User: How can a small helical binder grip a surface where exposed leucine, isoleucine and cysteine sit among charged and polar groups? The target is the NIF system FeS cluster assembly NifU N-terminal domain-containing protein from Acetobacteraceae.

Target: MTQGDLYRRLVVERARAPMFGGQVADAQAQGEGTNPLCGDRVRLTASMTPEGRIAAVRHETRGCAICAASADLMAEHVTGHDAAQVAELGTVFETMLKTGEPAEGAGDLAVFAPLHQHRSRIRCATLPWTALTAMLNDLKDR

Starting binder: SVDEELERMAEELEEEIVREPGRDFARRYRELEEVYEAAIARGPGLSRRVGRLVERAFDAWLEAQ

Structure prediction before any mutation:
């Protein structure tokens, strides 16, 4: 199985059967991102621990398989972390998409590194992170 | 019109890719992306319609292992 086969399988699996799809009941936070070039949309709901860590986060995604898989893997990787850790992971993710280099600490998010070669898909992969940043900034400003 | 021609070109490429996703994908998809770049320059309506075709073509290739 090649690396390209593995990334396609994981992306399709998480897009079709997300582990973090839906809404968080009685959510304490929410955020949204839209892609003006194609109309894709990601909505996030989350609950927070008293210490400021993400206790649960779920997404509702309207768009392509890349967007849906990115949202789902993002939700998995940010659960349990505080805003600073989330911002650091977001920076790692964006750098990987710019360089094509899989990054230490990215976990399964490294599957998106091949998108470096398909620049039209990069915005699909970053959209969930835009929604997450909006959500966390809104919490901080309250 | 230029918009109609761009959309027709994108539709034909998307149909070809969806029909046979593994056949010459790199070249066909690159051509589709070039049409999309031109569509973006035309305005948001055409951009969104062609962008959807680009998304569907890539999804078909992802699923066609």
């Amino acid at each position: 199985m090649t690396q390209g086969d593995l990334y396609r399988r994981l992306v399709v699996e998480r897009a079709r059967a997300p582990m973090f799809g839906g809404q968080v009941a009685d959510a304490q936070a929410q955020g949204e991102g839209t892609n003006p070039l194609c109309g894709d949309r990601v909505r996030l709901t989350a609950s927070m621990t008293p210490e400021g860590r993400i206790a649960a986060v779920r997404h509702e995604t309207r768009g392509c398989a890349i967007c849906a898989a990115s949202a789902d893997l993002m939700a998995e990787h940010v659960t349990g972390h505080d805003a600073a850790q989330v911002a650091e992971l977001g920076t790692v993710f964006e750098t990987m998409l710019k360089t094509g280099e899989p990054a230490e600490g990215a976990g399964d998010l490294a599957v998106f590194a091949p998108l470096h070669q398909h620049r039209s898909r990069i915005r699909c992969a970053t959209l969930p992170w835009t929604a997450l940043t909006a959500m966390l900034n809104d919490l901080k400003d309250r | 019109s230029v918009d109609e021609e761009l959309e027709r070109m994108a539709e034909e490429l998307e149909e070809e890719i969806v029909r046979e996703p593994g056949r010459d994908f790199a070249r066909r998809y690159r051509e589709l992306e070039e049409v999309y770049e031109a569509a973006i320059a035309r305005g948001p309506g055409l951009s969104r319609r062609v962008g959807r075709l680009v998304e569907r073509a890539f999804d078909a290739w992802l699923e066609a292992q």

Advisor: It has to cover nonpolar patches while giving buried polar groups partners to replace water. The binder's second helix meets target L37, S120 and R121, and its third runs from target C38 past I66 to R8. All structures and binding effects here are computed predictions, not measurements.

User: Take S47R with F58W, both in the third helix. Binder S47 hydrogen-bonds to the backbone of target L37, while F58 rests against target I66, L115, H118 and R121.

Advisor: Predicted affinity is lower, so the starting binder remains the working design. The mutant has no reliable placement on the target. Both side chains grow, and either might crowd the interface.

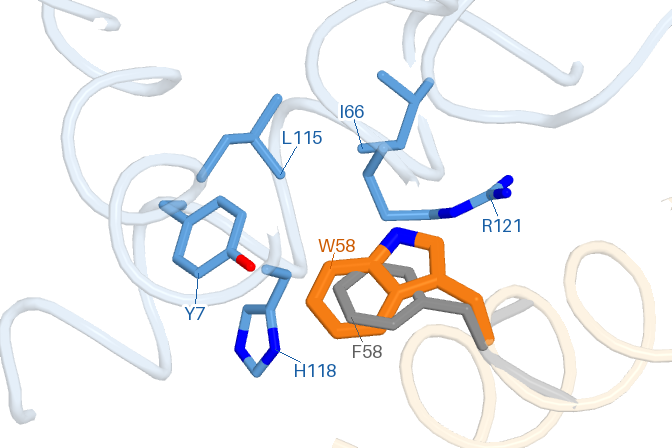
F58W overlaid on the earlier pose near target I66 and H118, with the old side chain gray, the new orange and target residues blue. These views use one predicted model apiece and draw its polar contacts as dashes; only those that persist from model to model count as bonds in the text.

User: What about L62R? That leucine touches target Y7, R8 and I66.

Advisor: The modelled interaction gets weaker, and the pose is uncertain. Arginine probably suits this spot poorly, bringing positive charge into nonpolar packing beside target R8.

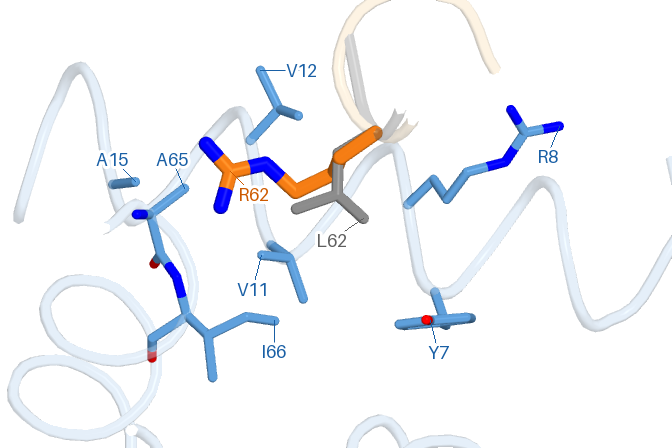
L62R overlaid on the earlier pose near target Y7, R8 and I66.

User: And E33H with D59N? Binder E33 hydrogen-bonds to target S120, and D59 to the backbone of target A65.

Advisor: The pair is expected to hurt. No dependable contacts emerge, though removing two acids may reduce attraction to this arginine-rich site.

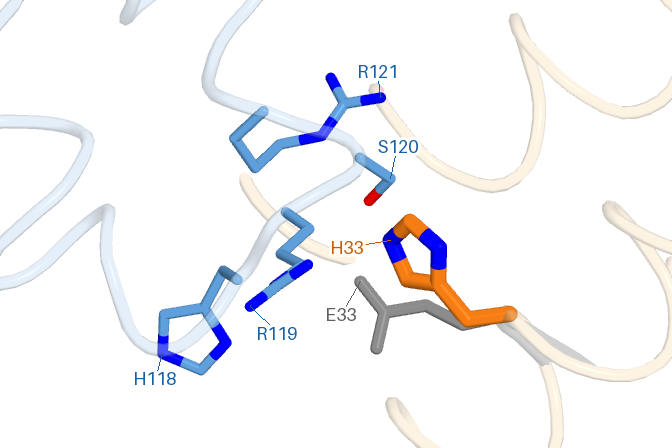
E33H overlaid on the earlier pose near target S120 and R121.

User: Suppose E33Q accompanies F58W, changing the partners of target S120 and I66.

Advisor: Predicted affinity falls. Without a trustworthy pose, the loss of charge and the larger ring both remain possible causes.

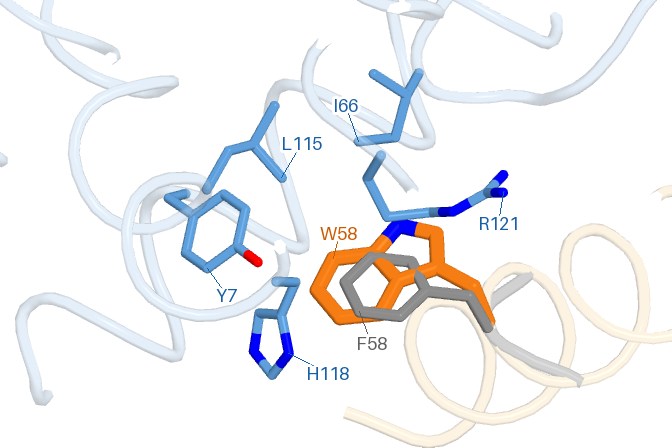
F58W overlaid on the earlier pose near target I66, L115 and R121.

User: What does W61Q do? The tryptophan lies against target R8 and hydrogen-bonds to it through its own backbone.

Advisor: It weakens the modelled interaction and leaves the placement unclear. Glutamine could make the same backbone bond, which suggests that the broad ring matters.

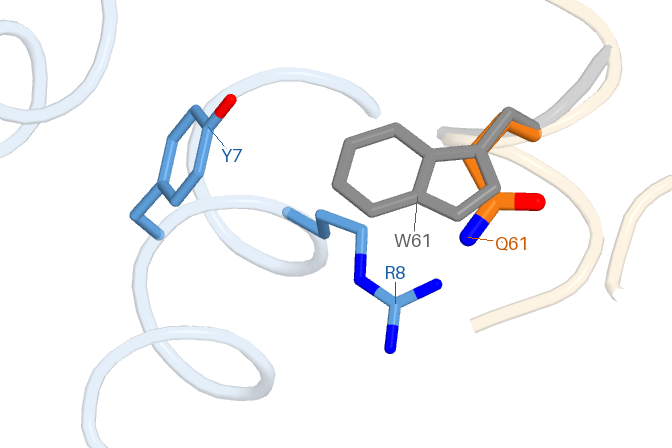
W61Q overlaid on the earlier pose near target Y7 and R8.

User: How does F58N fare, replacing the ring that meets target I66, L115, H118 and R121?

Advisor: It is expected to hurt. The pose is unresolved, but a small polar amide probably cannot cover the surface that phenylalanine does.

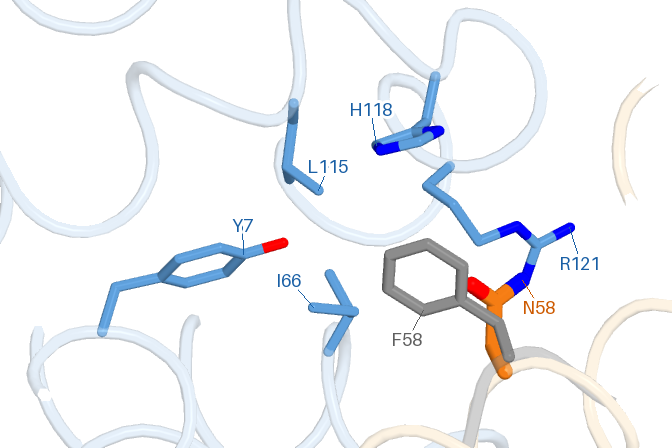
F58N overlaid on the earlier pose near target I66, L115 and H118.

User: Consider F58Y with D59P, changing that same ring and the acid bonded to target A65.

Advisor: This mutant has lower predicted affinity and no convincing pose. Proline may distort the third helix and cannot make aspartate's hydrogen bond, so the pair says little about tyrosine itself.

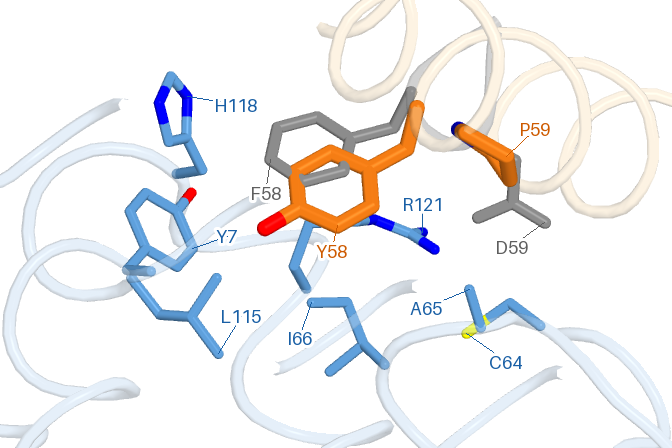
F58Y and D59P overlaid on the earlier pose near target A65, I66 and H118.

User: And F58W alone, at the contact with target I66 and its neighbors?

Advisor: The modelled interaction gets weaker. The geometry is again uncertain, but tryptophan is now isolated as a liability, plausibly because it is too bulky here.

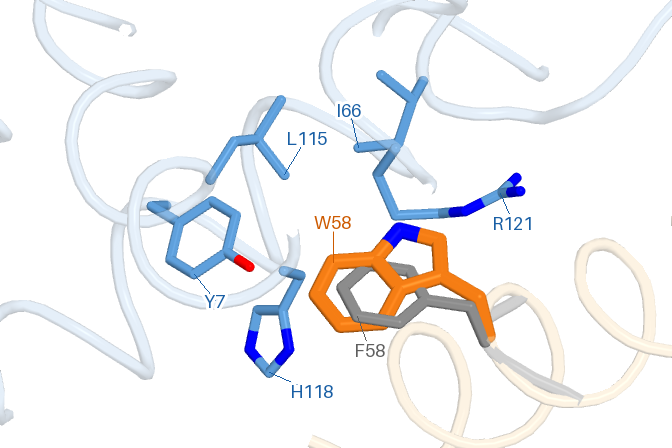
F58W overlaid on the earlier pose near target Y7, I66 and H118.

User: What about Y36L with Q65W? Binder Y36, in the second helix, touches target S120, and the terminal Q65 touches target R8.

Advisor: Predicted affinity is about the same, so the working design stays. L36 only grazes target S120, W65 spreads over target D5, R8 and R9, and binder R48 gains a hydrogen bond to the backbone of target P36. Gains and losses may cancel.

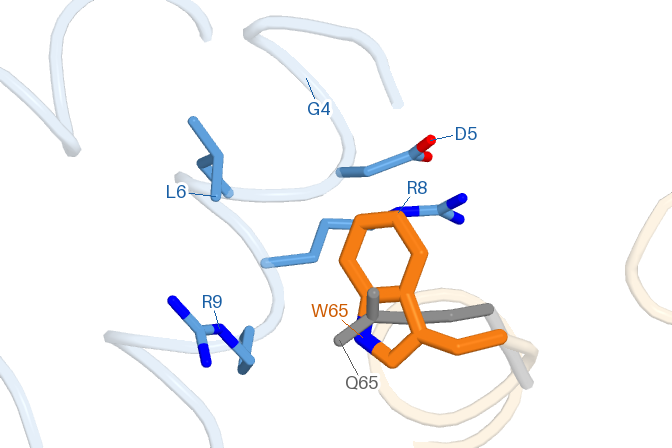
Q65W beside target D5, R8 and R9.

User: Take Y36H with R48V. The tyrosine meets target S120, and the arginine, in the third helix, meets target C38.

Advisor: Together they are expected to help, and this mutant becomes the working design. H36 settles against target L37 and hydrogen-bonds to its backbone, while V48 keeps contact with target C38. Compact side chains may fit this loop better, though neither substitution is isolated.

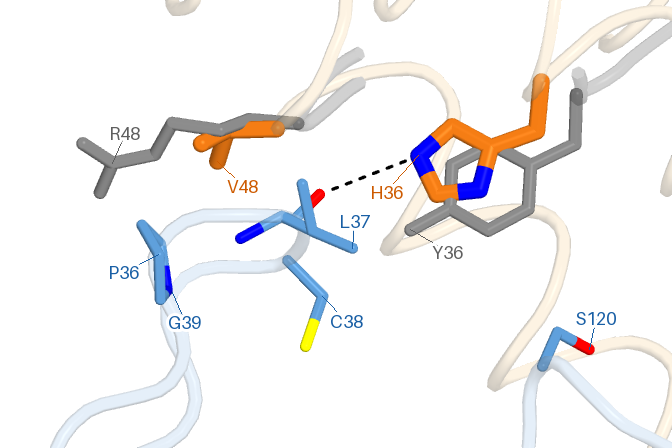
R48V and Y36H beside target L37, C38 and S120.

User: What happens with Q65A, shortening the terminal residue that touches target R8?

Advisor: Predicted affinity is higher, and the substitution is carried forward. The alanine still touches target R8, so the contacts do not explain the gain.

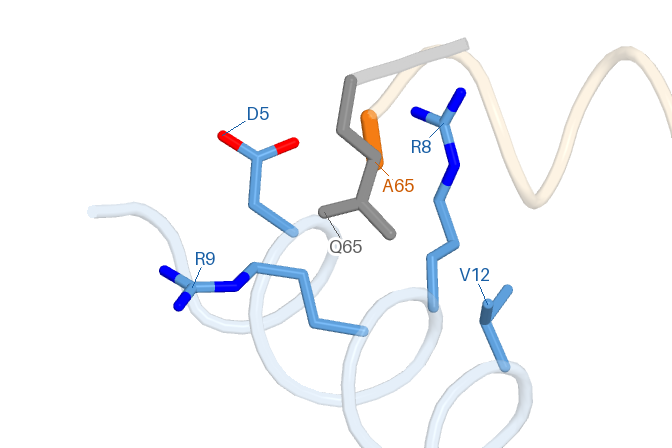
Q65A beside target R8 and R9.

User: How about E55N with E63L? Binder E55 lies against target C38 and C64, near the like charge of target D40. Binder E63 touches target V12 and forms a salt bridge with target R16.

Advisor: The modelled interaction gets weaker. N55 hydrogen-bonds to target D40 and R121 and still touches C64, while L63 keeps the V12 contact but loses the salt bridge. That loss may outweigh whatever the new bonds offer.

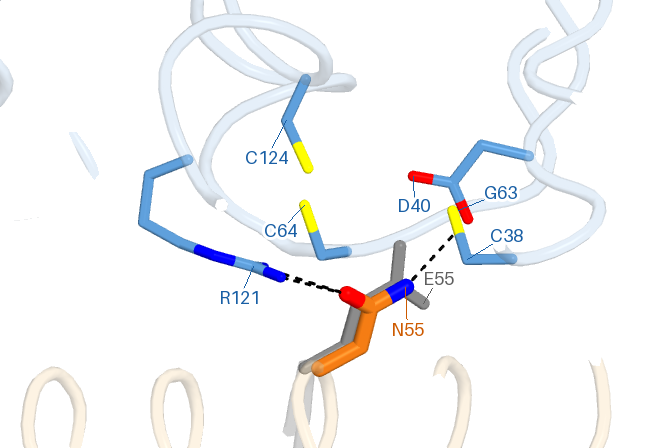
E55N beside target D40, C64 and R121.

User: And A26E with F58Y? Binder A26, in the second helix, has no steady contact, while F58 sits among target I66, L115, H118 and R121.

Advisor: The modelled interaction gets stronger, and both join the working design. E26 touches and hydrogen-bonds to target H118. Y58 hydrogen-bonds to target Y7 and H118, keeping the ring's contacts except L115. Binder W61 also picks up contact with target H118, and L62 with target Y7. The shared gain probably reflects this network around the histidine, and it casts suspicion on proline in the earlier tyrosine mutant.

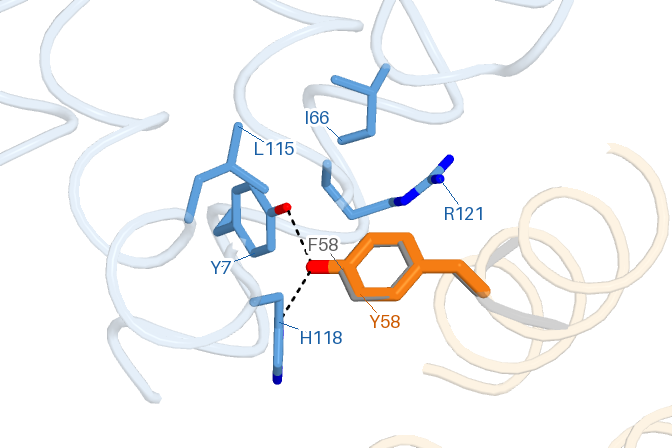
F58Y beside target Y7, I66 and H118.

User: Consider Y29Q with E33H. Binder Y29 touches target H118 and hydrogen-bonds to S120 and R121, and binder E33 also bonds to S120.

Advisor: Predicted affinity is far lower. Q29 merely brushes target H118, and H33 touches S120 without a hydrogen bond. Binder H36 also loses its packing against target L37, as does L62 against target I66, suggesting that the original pair helps seat both helices.

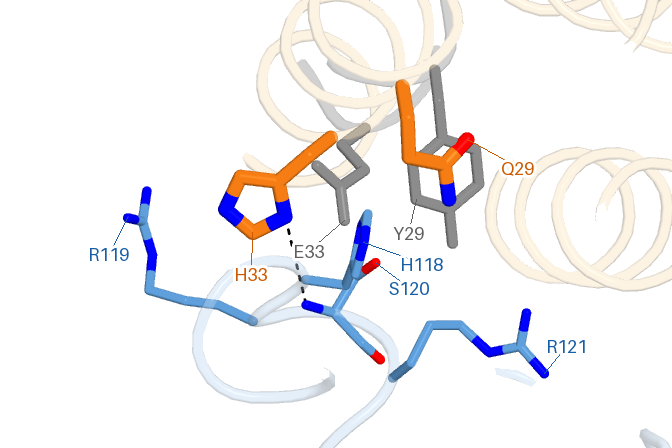
E33H and Y29Q beside target H118, S120 and R121.

User: What of V48K, where valine rests on target C38?

Advisor: It is expected to hurt, so valine stays. Lysine reaches target C38 and G39, but a long, flexible cation may cost more to hold against this loop. That would also fit the earlier replacement of arginine.

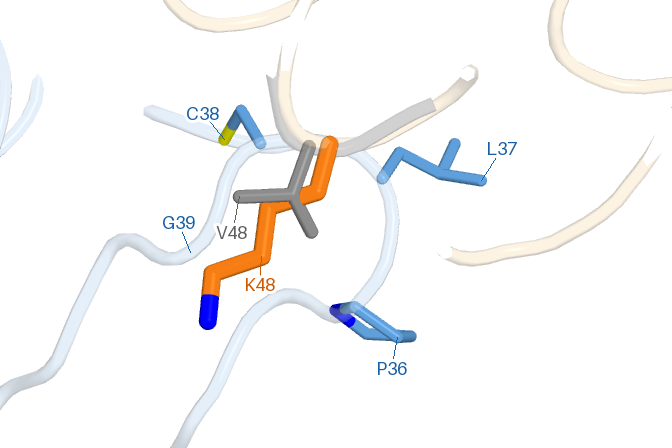
V48K beside target C38 and G39.

User: Take R42Q, V54A and E55N together. Binder R42 has no steady contact, and V54 grazes target S120 and R121. E55 touches target C38 and C64, and here forms a salt bridge with R121 while still close to D40.

Advisor: Predicted affinity rises, and all three enter the working design. Q42 makes no steady contact, A54 skims target R121, and binder Y29 loses its bond to target S120. N55 touches target C64 and hydrogen-bonds to D40 and R121. A neutral amide plausibly serves both charges without repelling either, although the other substitutions may contribute. This also points toward E63L as the problem in the earlier pairing.

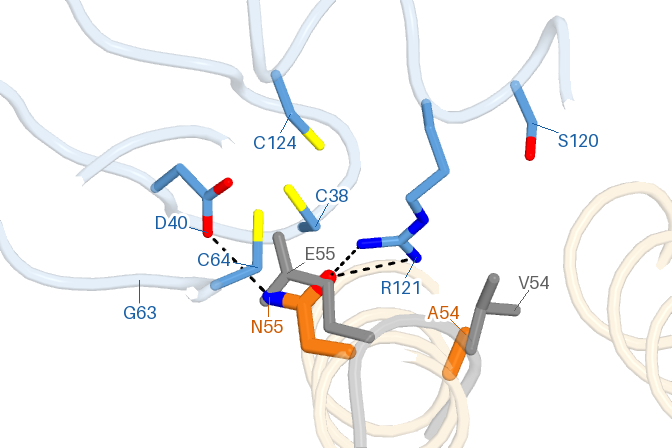
E55N and V54A beside target D40, C64 and R121.

User: What about Y29E with R52I? Binder Y29 now hydrogen-bonds to target R121, and R52 has only a marginal contact with target C38.

Advisor: The pair weakens the modelled interaction. I52 remains marginal, and E29 scarcely reaches target H118, S120 and R121. Binder E26 and Y58 both lose their bonds to H118, so the ring at 29 may support that network.

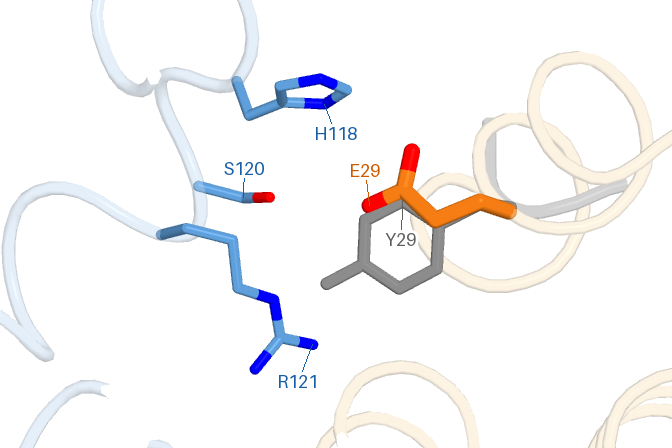
Y29E beside target H118, S120 and R121.

User: And E26N with I40S? Binder E26 touches and bonds to target H118, while I40, in the second helix, leans on target L37.

Advisor: These are expected to hurt. N26 keeps the hydrogen bond but not the packing, and S40 hardly reaches target L37. New contacts from binder F25 to target H118 and binder W61 to target Y7 apparently fail to compensate.

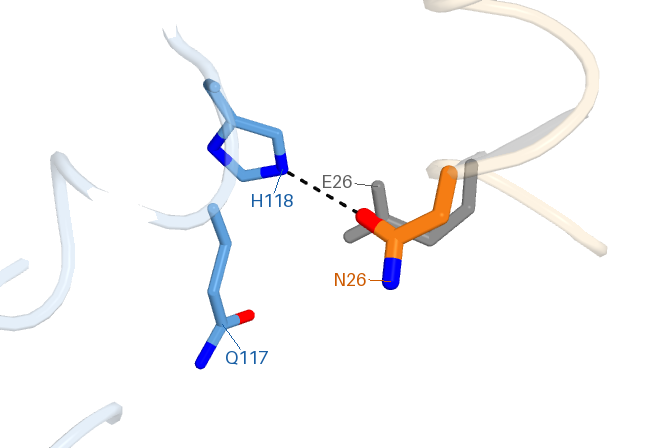
E26N beside target Q117 and H118.

User: How does G51M with L62E fare? Binder G51 lightly contacts target L37, C38 and R121, and L62 nestles against target Y7, R8 and I66.

Advisor: The modelled interaction gets much weaker, with no credible pose. Methionine may crowd a space that suits glycine, and glutamate, like arginine before it, may put charge where nonpolar packing is needed.

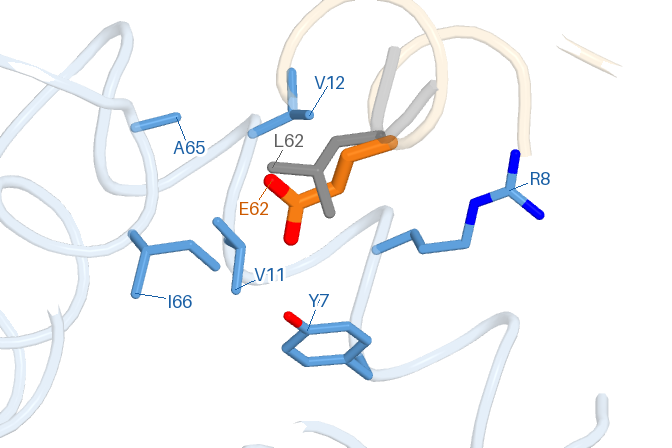
L62E overlaid on the earlier pose near target Y7, R8 and I66.

User: Which design comes out best overall?

Advisor: The working design carrying A26E, Y36H, R42Q, R48V, V54A, E55N, F58Y and Q65A. Its predicted affinity is far higher than the starting binder's, and its interface is modelled with confidence.

Final binder: SVDEELERMAEELEEEIVREPGRDFERRYRELEEVHEAAIAQGPGLSVRVGRLANRAYDAWLEAA

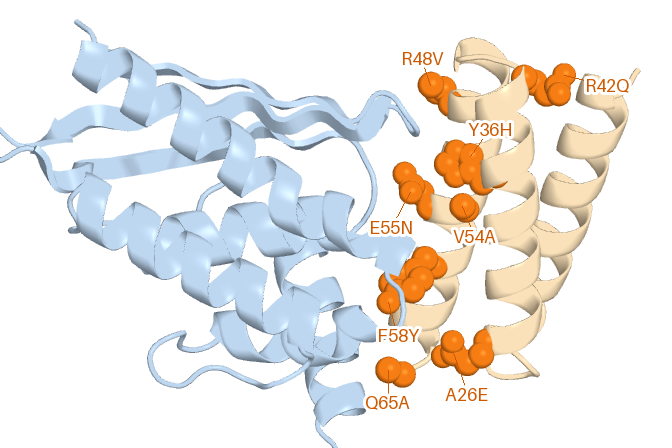
The final complex, with the target pale blue, the binder pale orange and side chains that differ from the start as orange spheres.

User: So what does this target want from a binder?

Advisor: The predictions favor an aromatic and nonpolar core of binder Y58, W61 and L62 against target Y7, R8, I66 and H118. Binder E26, Y29 and E33 flank it with hydrogen bonds to target H118, R121 and S120, respectively. At the target's L37 and C38 loop, they favor nonpolar I40 and V48, with H36 and S47 bonding to its backbone. They also favor a neutral amide at binder 55, acids at 59 and 63, and a small terminal alanine. Several of these preferences rest on combined substitutions, so their individual weights are uncertain.

The clearest things to avoid, by prediction, are tryptophan or asparagine at binder 58, glutamine in place of the ring at 61, charge at 62 and lysine at 48. The combined mutants also argue against giving up Y29, breaking the salt bridge to target R16, or placing proline inside the third helix.